The target was the TRAP-T-associated universal stress protein TeaD from Methanomicrobiales: MYEKILLATDGSENARRAAGEAVRLAKQLSSQVILVYIFSNPPSQSRMAKANFDVHSILEEDAKIAIKDTIDLFEAEALPYTLKVGIGDPAAEITDIAGKENADLVVIGSRGLGAIKGAVIGSVSQKVASRVTCPIMIVK

The starting binder was a nanobody: EVQLVESGGGLVQPGRSLTLSCAASGFIFSTGYAGWYRQAPGKQRELVAAIFFSSTYYADSVKGRFTISRDNAKNSIYLQMNSLRPEDTALYYCAAQPFSEPPRYWGQGTQVTVSS

The predicted pose of the binder on its target:
Amino acid sequence: MYEKILLATDGSENARRAAGEAVRLAKQLSSQVILVYIFSNPPSQSRMAKANFDVHSILEEDAKIAIKDTIDLFEAEALPYTLKVGIGDPAAEITDIAGKENADLVVIGSRGLGAIKGAVIGSVSQKVASRVTCPIMIVK
Amino acid sequence: EVQLVESGGGLVQPGRSLTLSCAASGFIFSTGYAGWYRQAPGKQRELVAAIFFSSTYYADSVKGRFTISRDNAKNSIYLQMNSLRPEDTALYYCAAQPFSEPPRYWGQGTQVTVSS
Repeated sequence: MYEKILLATDGSENARRAAGEAVRLAKQLSSQVILVYIFSNPPSQSRMAKANFDVHSILEEDAKIAIKDTIDLFEAEALPYTLKVGIGDPAAEITDIAGKENADLVVIGSRGLGAIKGAVIGSVSQKVASRVTCPIMIVK
Repeated sequence: EVQLVESGGGLVQPGRSLTLSCAASGFIFSTGYAGWYRQAPGKQRELVAAIFFSSTYYADSVKGRFTISRDNAKNSIYLQMNSLRPEDTALYYCAAQPFSEPPRYWGQGTQVTVSS
């Protein structure tokens, strides 16, 4: 049960708390974890040109920097993970990856960067919750 | 499983135009990066033009003369090459890469020769 957990993160403090819960679950259940980080914008044209337009490699490197704390947490616990990156609307990209990977659980923070309006669940989390077909854990 | 098939190459005189096309199967151009590369005899493969989302990029040597475009209905990309010069002579490759996956895919290439 919960053999494949998708953890969606934007590197925020709330997302780091969600990562902590995903680690606890994965340890207890021996789950595979898919880390998902979605960029809003592509890299600069200069960076893409220097990399001969290997855009995926640029995104992967940038994501590792942006969520270093989360990666360190998984590595400290010797937990296997696969990093997935994308560009676009976070809710759409997260939902698509969850389907393609056949995720059994989605773990996501209640709010992301820039969503600080009381105790309201952020728009990305709300949209993902309405769109995924597997259980979702929204971590406050 | 992913196949990219280029066409439209040939021999042309300087100053004339050609249109290259690349059709994809197993990959949807609108969901990733796509581009045209070329390799002249004795030189390294170089990026010519790229398209991703609604953005385009051109190498300085072709800017203003070449135009990349994408037709999502036909799942194809094109390279319109105007004002061709002898130094544009090369084997032209279509390339594609999904944003979410590491493999980059290449076509077999189509030869463009610009000569009197």

The site comprised target helix residues Q45, M48, A49, V55, H56 and L59, loop residues P42, P43, N52, F53 and D54, and strand residues V85 to I87. Both chains are numbered sequentially, without an antibody scheme, and each has an F53. All structures and binding effects were computed, not measured, and may be mistaken. Each mutant was made from the best binder so far, called the template, and compared with it.

Y33->R in CDR1 with F53->Q in CDR2 was inferior by the score. Binder Y33 had rested against target F53, and binder F53 against target I87. The mutant could not be placed reliably, perhaps because polar groups replaced two rings facing hydrophobic partners.

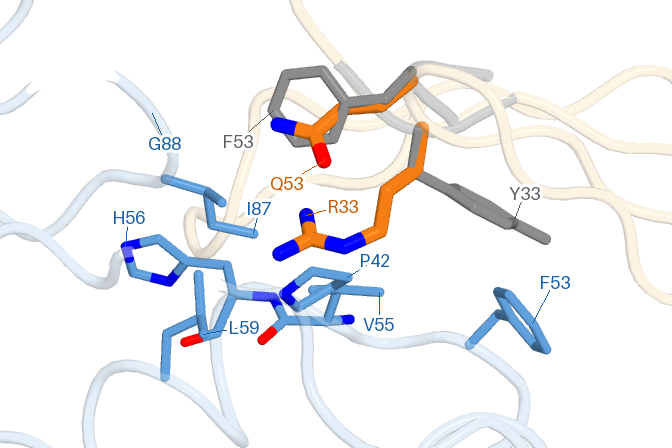
Y33->R and F53->Q are laid onto the template's pose near target F53, V55 and I87, with old side chains gray, new ones orange and target residues blue. Here and below, any dashes link polar atoms that lie close in one sampled model; the text goes by what most predictions agree on, which may be fewer bonds.

Y57->M in CDR2 was expected to reduce affinity. The tyrosine had covered target Q45, A49 and F53. No dependable pose emerged with methionine, whose flexible chain may substitute poorly for a broad ring.

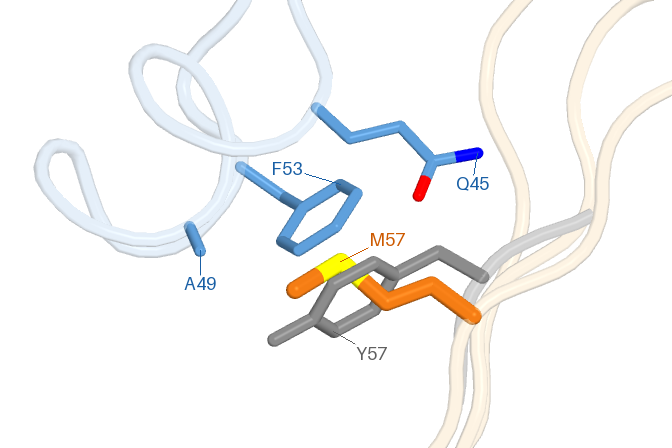
Y57->M is shown with target Q45, A49 and F53.

Y33->R alone was inferior by the score, again leaving the pose uncertain. This edit was therefore unfavorable even without F53->Q, plausibly because it put a charge where tyrosine had met target F53.

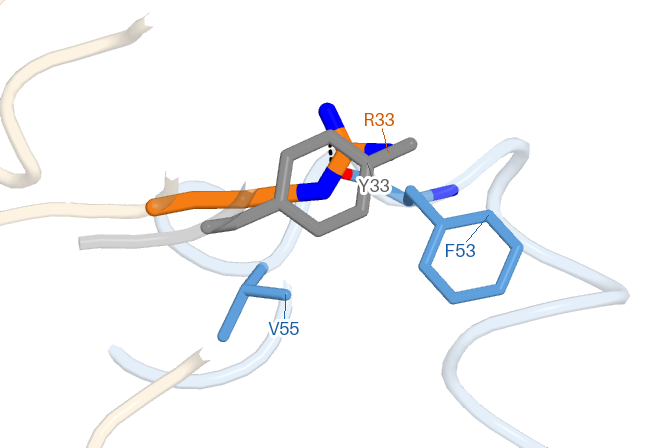
Y33->R is shown beside target F53 and V55.

T56->I in CDR2 was expected to enhance affinity and entered the template. Both residues hydrogen-bonded to target Q45 through their backbone, so the local contact did not explain the gain. Elsewhere, binder F99 gained a backbone hydrogen bond to target H56 and packing against L59, while binder Y37 lost its bond to target N52, among other shifts.

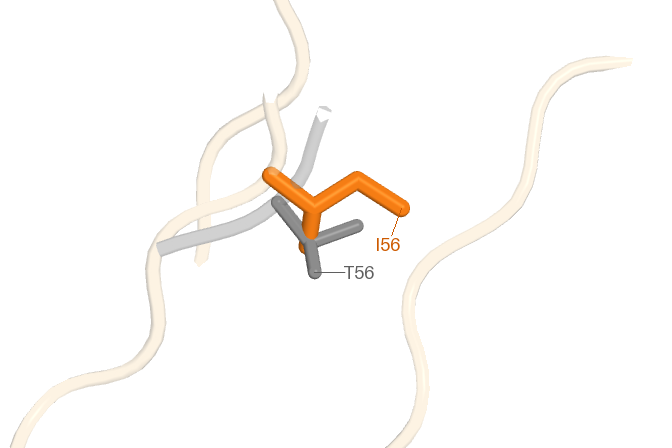
T56->I is shown with no target residue near enough to draw.

Pairing S55->R in CDR2 with R104->Q in CDR3 gave a mutant far inferior by the score. Binder S55 had only grazed target P42, whereas R104 had hydrogen-bonded to the backbone of target N52 and F53. No reliable pose remained, and either added bulk at 55 or lost bonds at 104 could have been responsible.

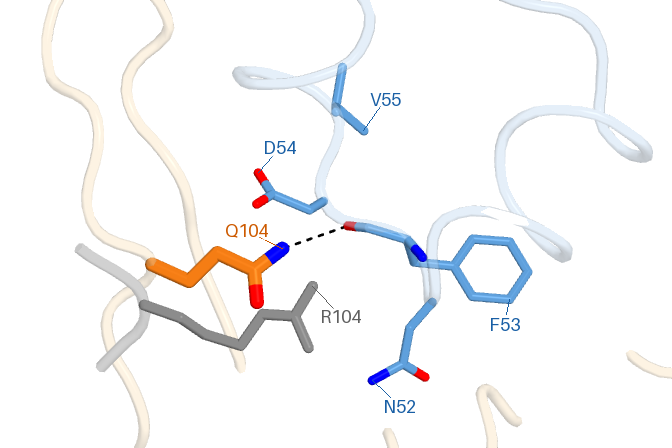
R104->Q is shown with target N52, F53, D54 and V55.

Y33->A with F99->P in CDR3 was superior by the score, and both edits were carried forward. Alanine kept the tyrosine's contact with target V55 but gave up target F53. Proline kept the backbone bond to target H56 and the packing on I87, while leaving V55 and L59. Binder Y37 regained its bond to target N52, and binder F52 reached target I87. Smaller side chains may have let the loops settle better, though this mutant could not apportion the credit.

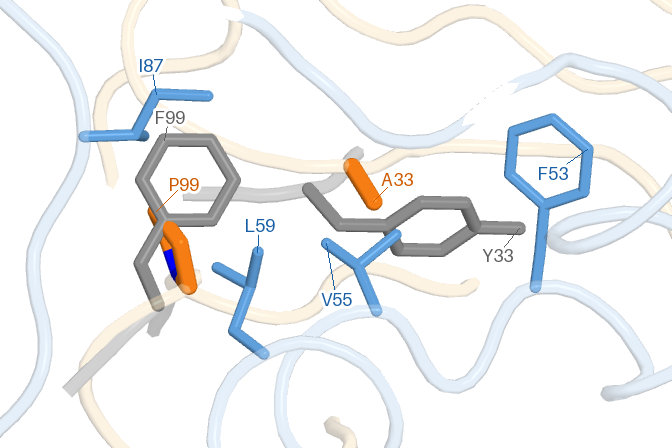
Y33->A and F99->P are shown with target F53, V55, L59 and I87.

Reduced affinity was expected from R104->T. Arginine had bonded to the backbone of target N52 and lain against D54, whereas threonine made no lasting contact. It was probably too short to reach that loop, and it also removed a positive charge near the aspartate.

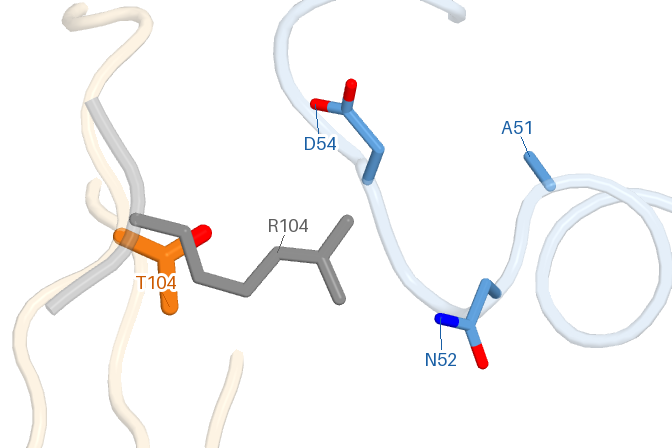
R104->T is shown near target A51, N52 and D54.

P98->R in CDR3 was superior by the score and became part of the template. Either residue only brushed target H56, and binder R104 lost its packing against target D54. These contacts did not account for the improvement.

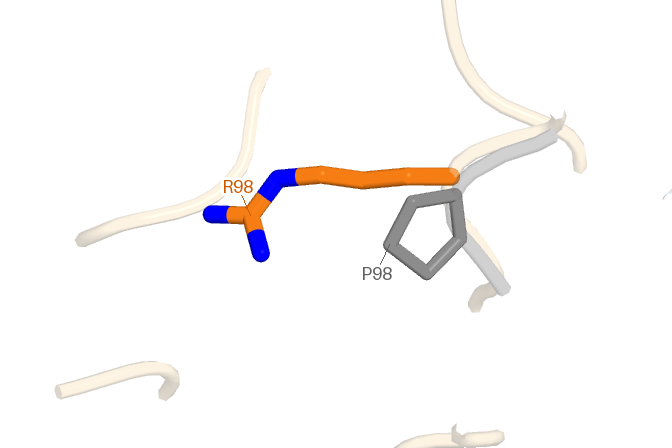
P98->R is shown without target residues, none being close enough to draw.

P99->N was expected to reduce affinity sharply. Asparagine touched target L59 as well as I87, but the backbone hydrogen bond to H56 disappeared. Proline's restricted backbone may have held CDR3 in a shape suited to that bond.

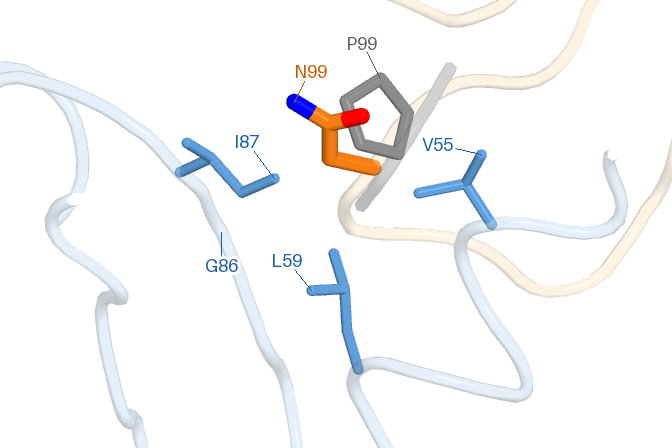
P99->N is shown with target V55, L59, G86 and I87.

By the score, A50->V in CDR2 was inferior. Valine met target F53 as alanine had, but binder L47 lost contact with target N52. The branched side chain may have crowded an already close fit.

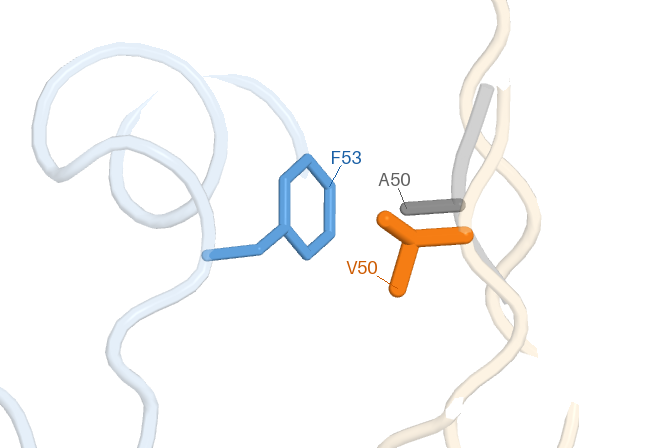
A50->V is shown against target F53.

The CDR2 pair F52->P and S55->K was far inferior by the score. Binder F52 had spanned target P42, M48, V55 and I87, while proline reached only target M48 and F53. Position 55 stayed marginal, skimming target Q45 instead of M48, and binder A33, L47 and Q97 each lost packing. Removal of the ring was a plausible cause, although the lysine could have contributed.

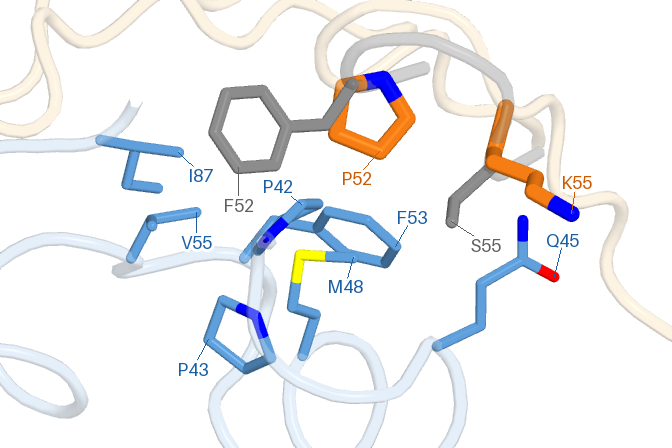
F52->P and S55->K are shown with target P42, Q45, M48, F53, V55 and I87.

Together, Y57->G and R104->K were expected to reduce affinity. Glycine left only faint contact with target Q45 and F53, where tyrosine had packed against both and against A49. Position 104 hardly engaged the target as either arginine or lysine in this template. That pointed toward the missing ring, without isolating it.

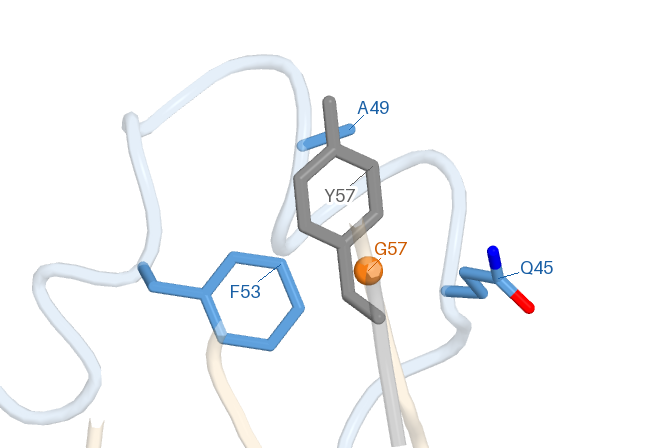
Y57->G is shown with target Q45, A49 and F53.

P102->S in CDR3 was about level by the score and was not kept. Proline's packing against target H56 faded to a light touch, and binder F53 lost target I87, suggesting that neither contact was decisive here.

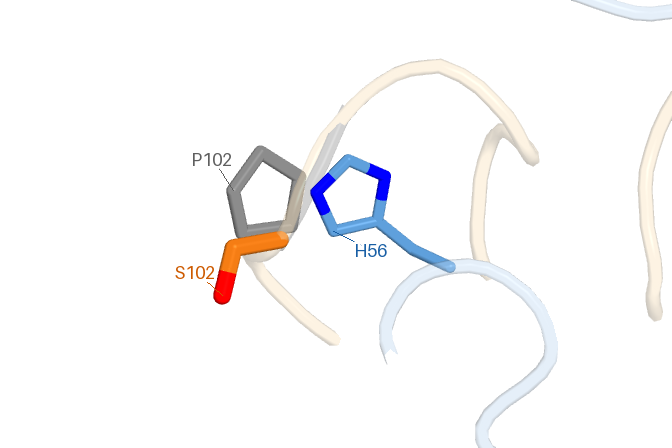
P102->S is shown beside target H56.

F52->L with I56->F was expected to leave affinity about unchanged, so the template stood. Leucine held target P42, M48 and V55, though not I87, and phenylalanine at 56 preserved the backbone bond to target Q45. A sizeable aliphatic group thus seemed adequate at 52, at least in this pairing.

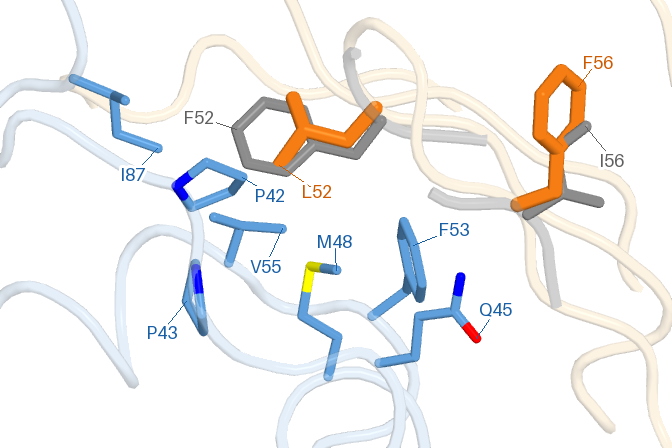
F52->L and I56->F are shown with target P42, Q45, M48, V55 and I87.

A large reduction in affinity was expected for F52->G. The ring's contacts with target P42, M48, V55 and I87 gave way to glancing ones with target M48 and F53. Binder A33, L47 and Q97 also lost packing, suggesting that hydrophobic bulk at 52 supported the surrounding interface.

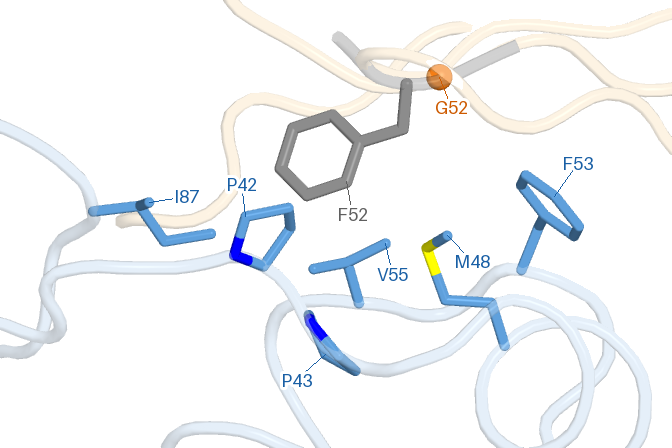
F52->G is shown with target P42, M48, F53, V55 and I87.

Q97->T in CDR3 was far inferior by the score. Glutamine had hydrogen-bonded to target D54 and the backbone of V55 and H56, while packing against D54 and H56. Threonine made only weak contact, probably because it was too short to serve this polar network. Renewed contacts from binder R104 to target F53 and D54 did not compensate.

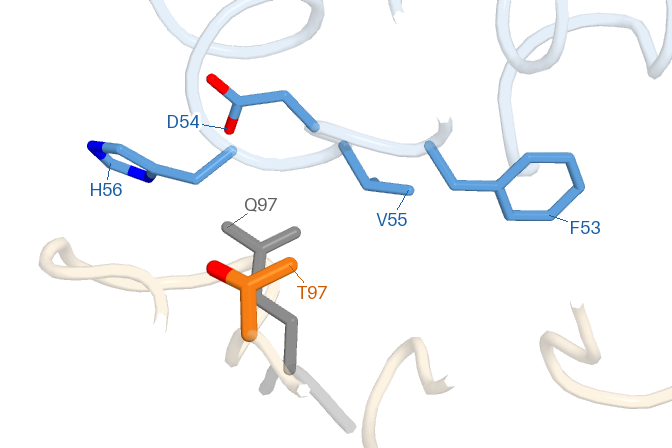
Q97->T is shown with target F53, D54, V55 and H56.

P99->F, restoring the starting residue, was expected to reduce affinity greatly. The ring covered target V55 and L59 as well as I87, but the backbone bond to H56 was lost, and binder F52 shifted from target V55 and I87 to target F53. This isolated a preference for proline in the template carrying A33 and R98. Phenylalanine had made the same bond in an earlier template, so its fit probably depended on its neighbors.

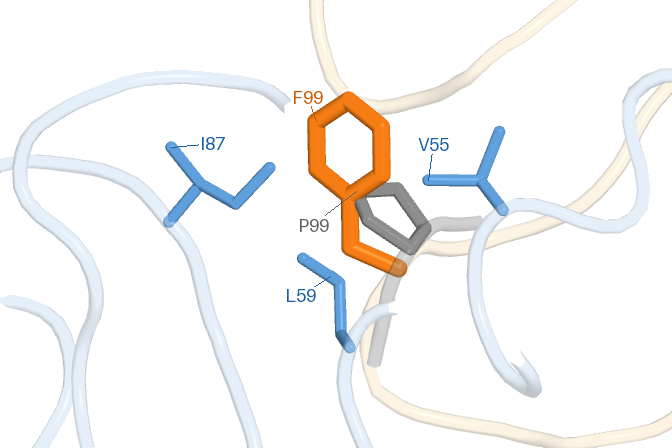
P99->F is shown with target V55, L59 and I87.

The best design overall carried Y33->A, T56->I, P98->R and F99->P. It was far superior to the start by the score, with a confidently predicted interface. Its sequence was: EVQLVESGGGLVQPGRSLTLSCAASGFIFSTGAAGWYRQAPGKQRELVAAIFFSSIYYADSVKGRFTISRDNAKNSIYLQMNSLRPEDTALYYCAAQRPSEPPRYWGQGTQVTVSS

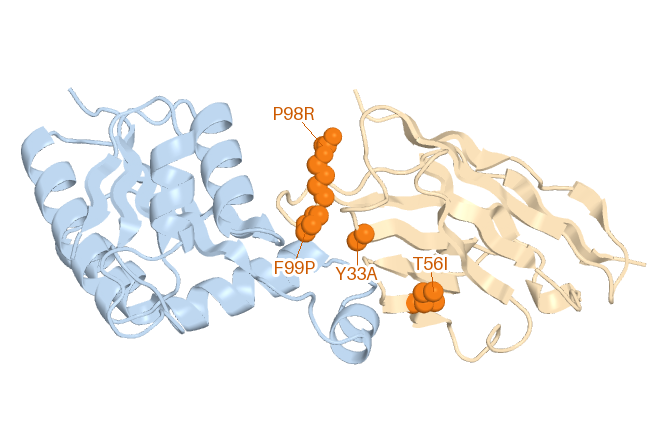
The whole final complex is shown with the target pale blue, the binder pale orange and side chains that differ from the start as orange spheres.

Against this target, the predictions favored hydrophobic cover around a hydrogen-bonded center. In CDR2, that meant a large nonpolar residue at 52 over target P42, M48 and V55, tyrosine at 57 across target Q45, A49 and F53, and a small alanine at 50 beside target F53. In CDR3, it meant glutamine at 97 to bond with target D54 through H56, and proline at 99 to meet target H56 and I87. They also favored isoleucine over threonine at 56 and arginine over proline at 98, for unclear reasons, and alanine at 33 as tested alongside P99. Binder position 102 tolerated serine. The predictions argued against arginine at 33, valine at 50, stripping the bulk from 52 or the ring from 57, shortening 97 or 104 to threonine, and trading P99 for wider side-chain contact.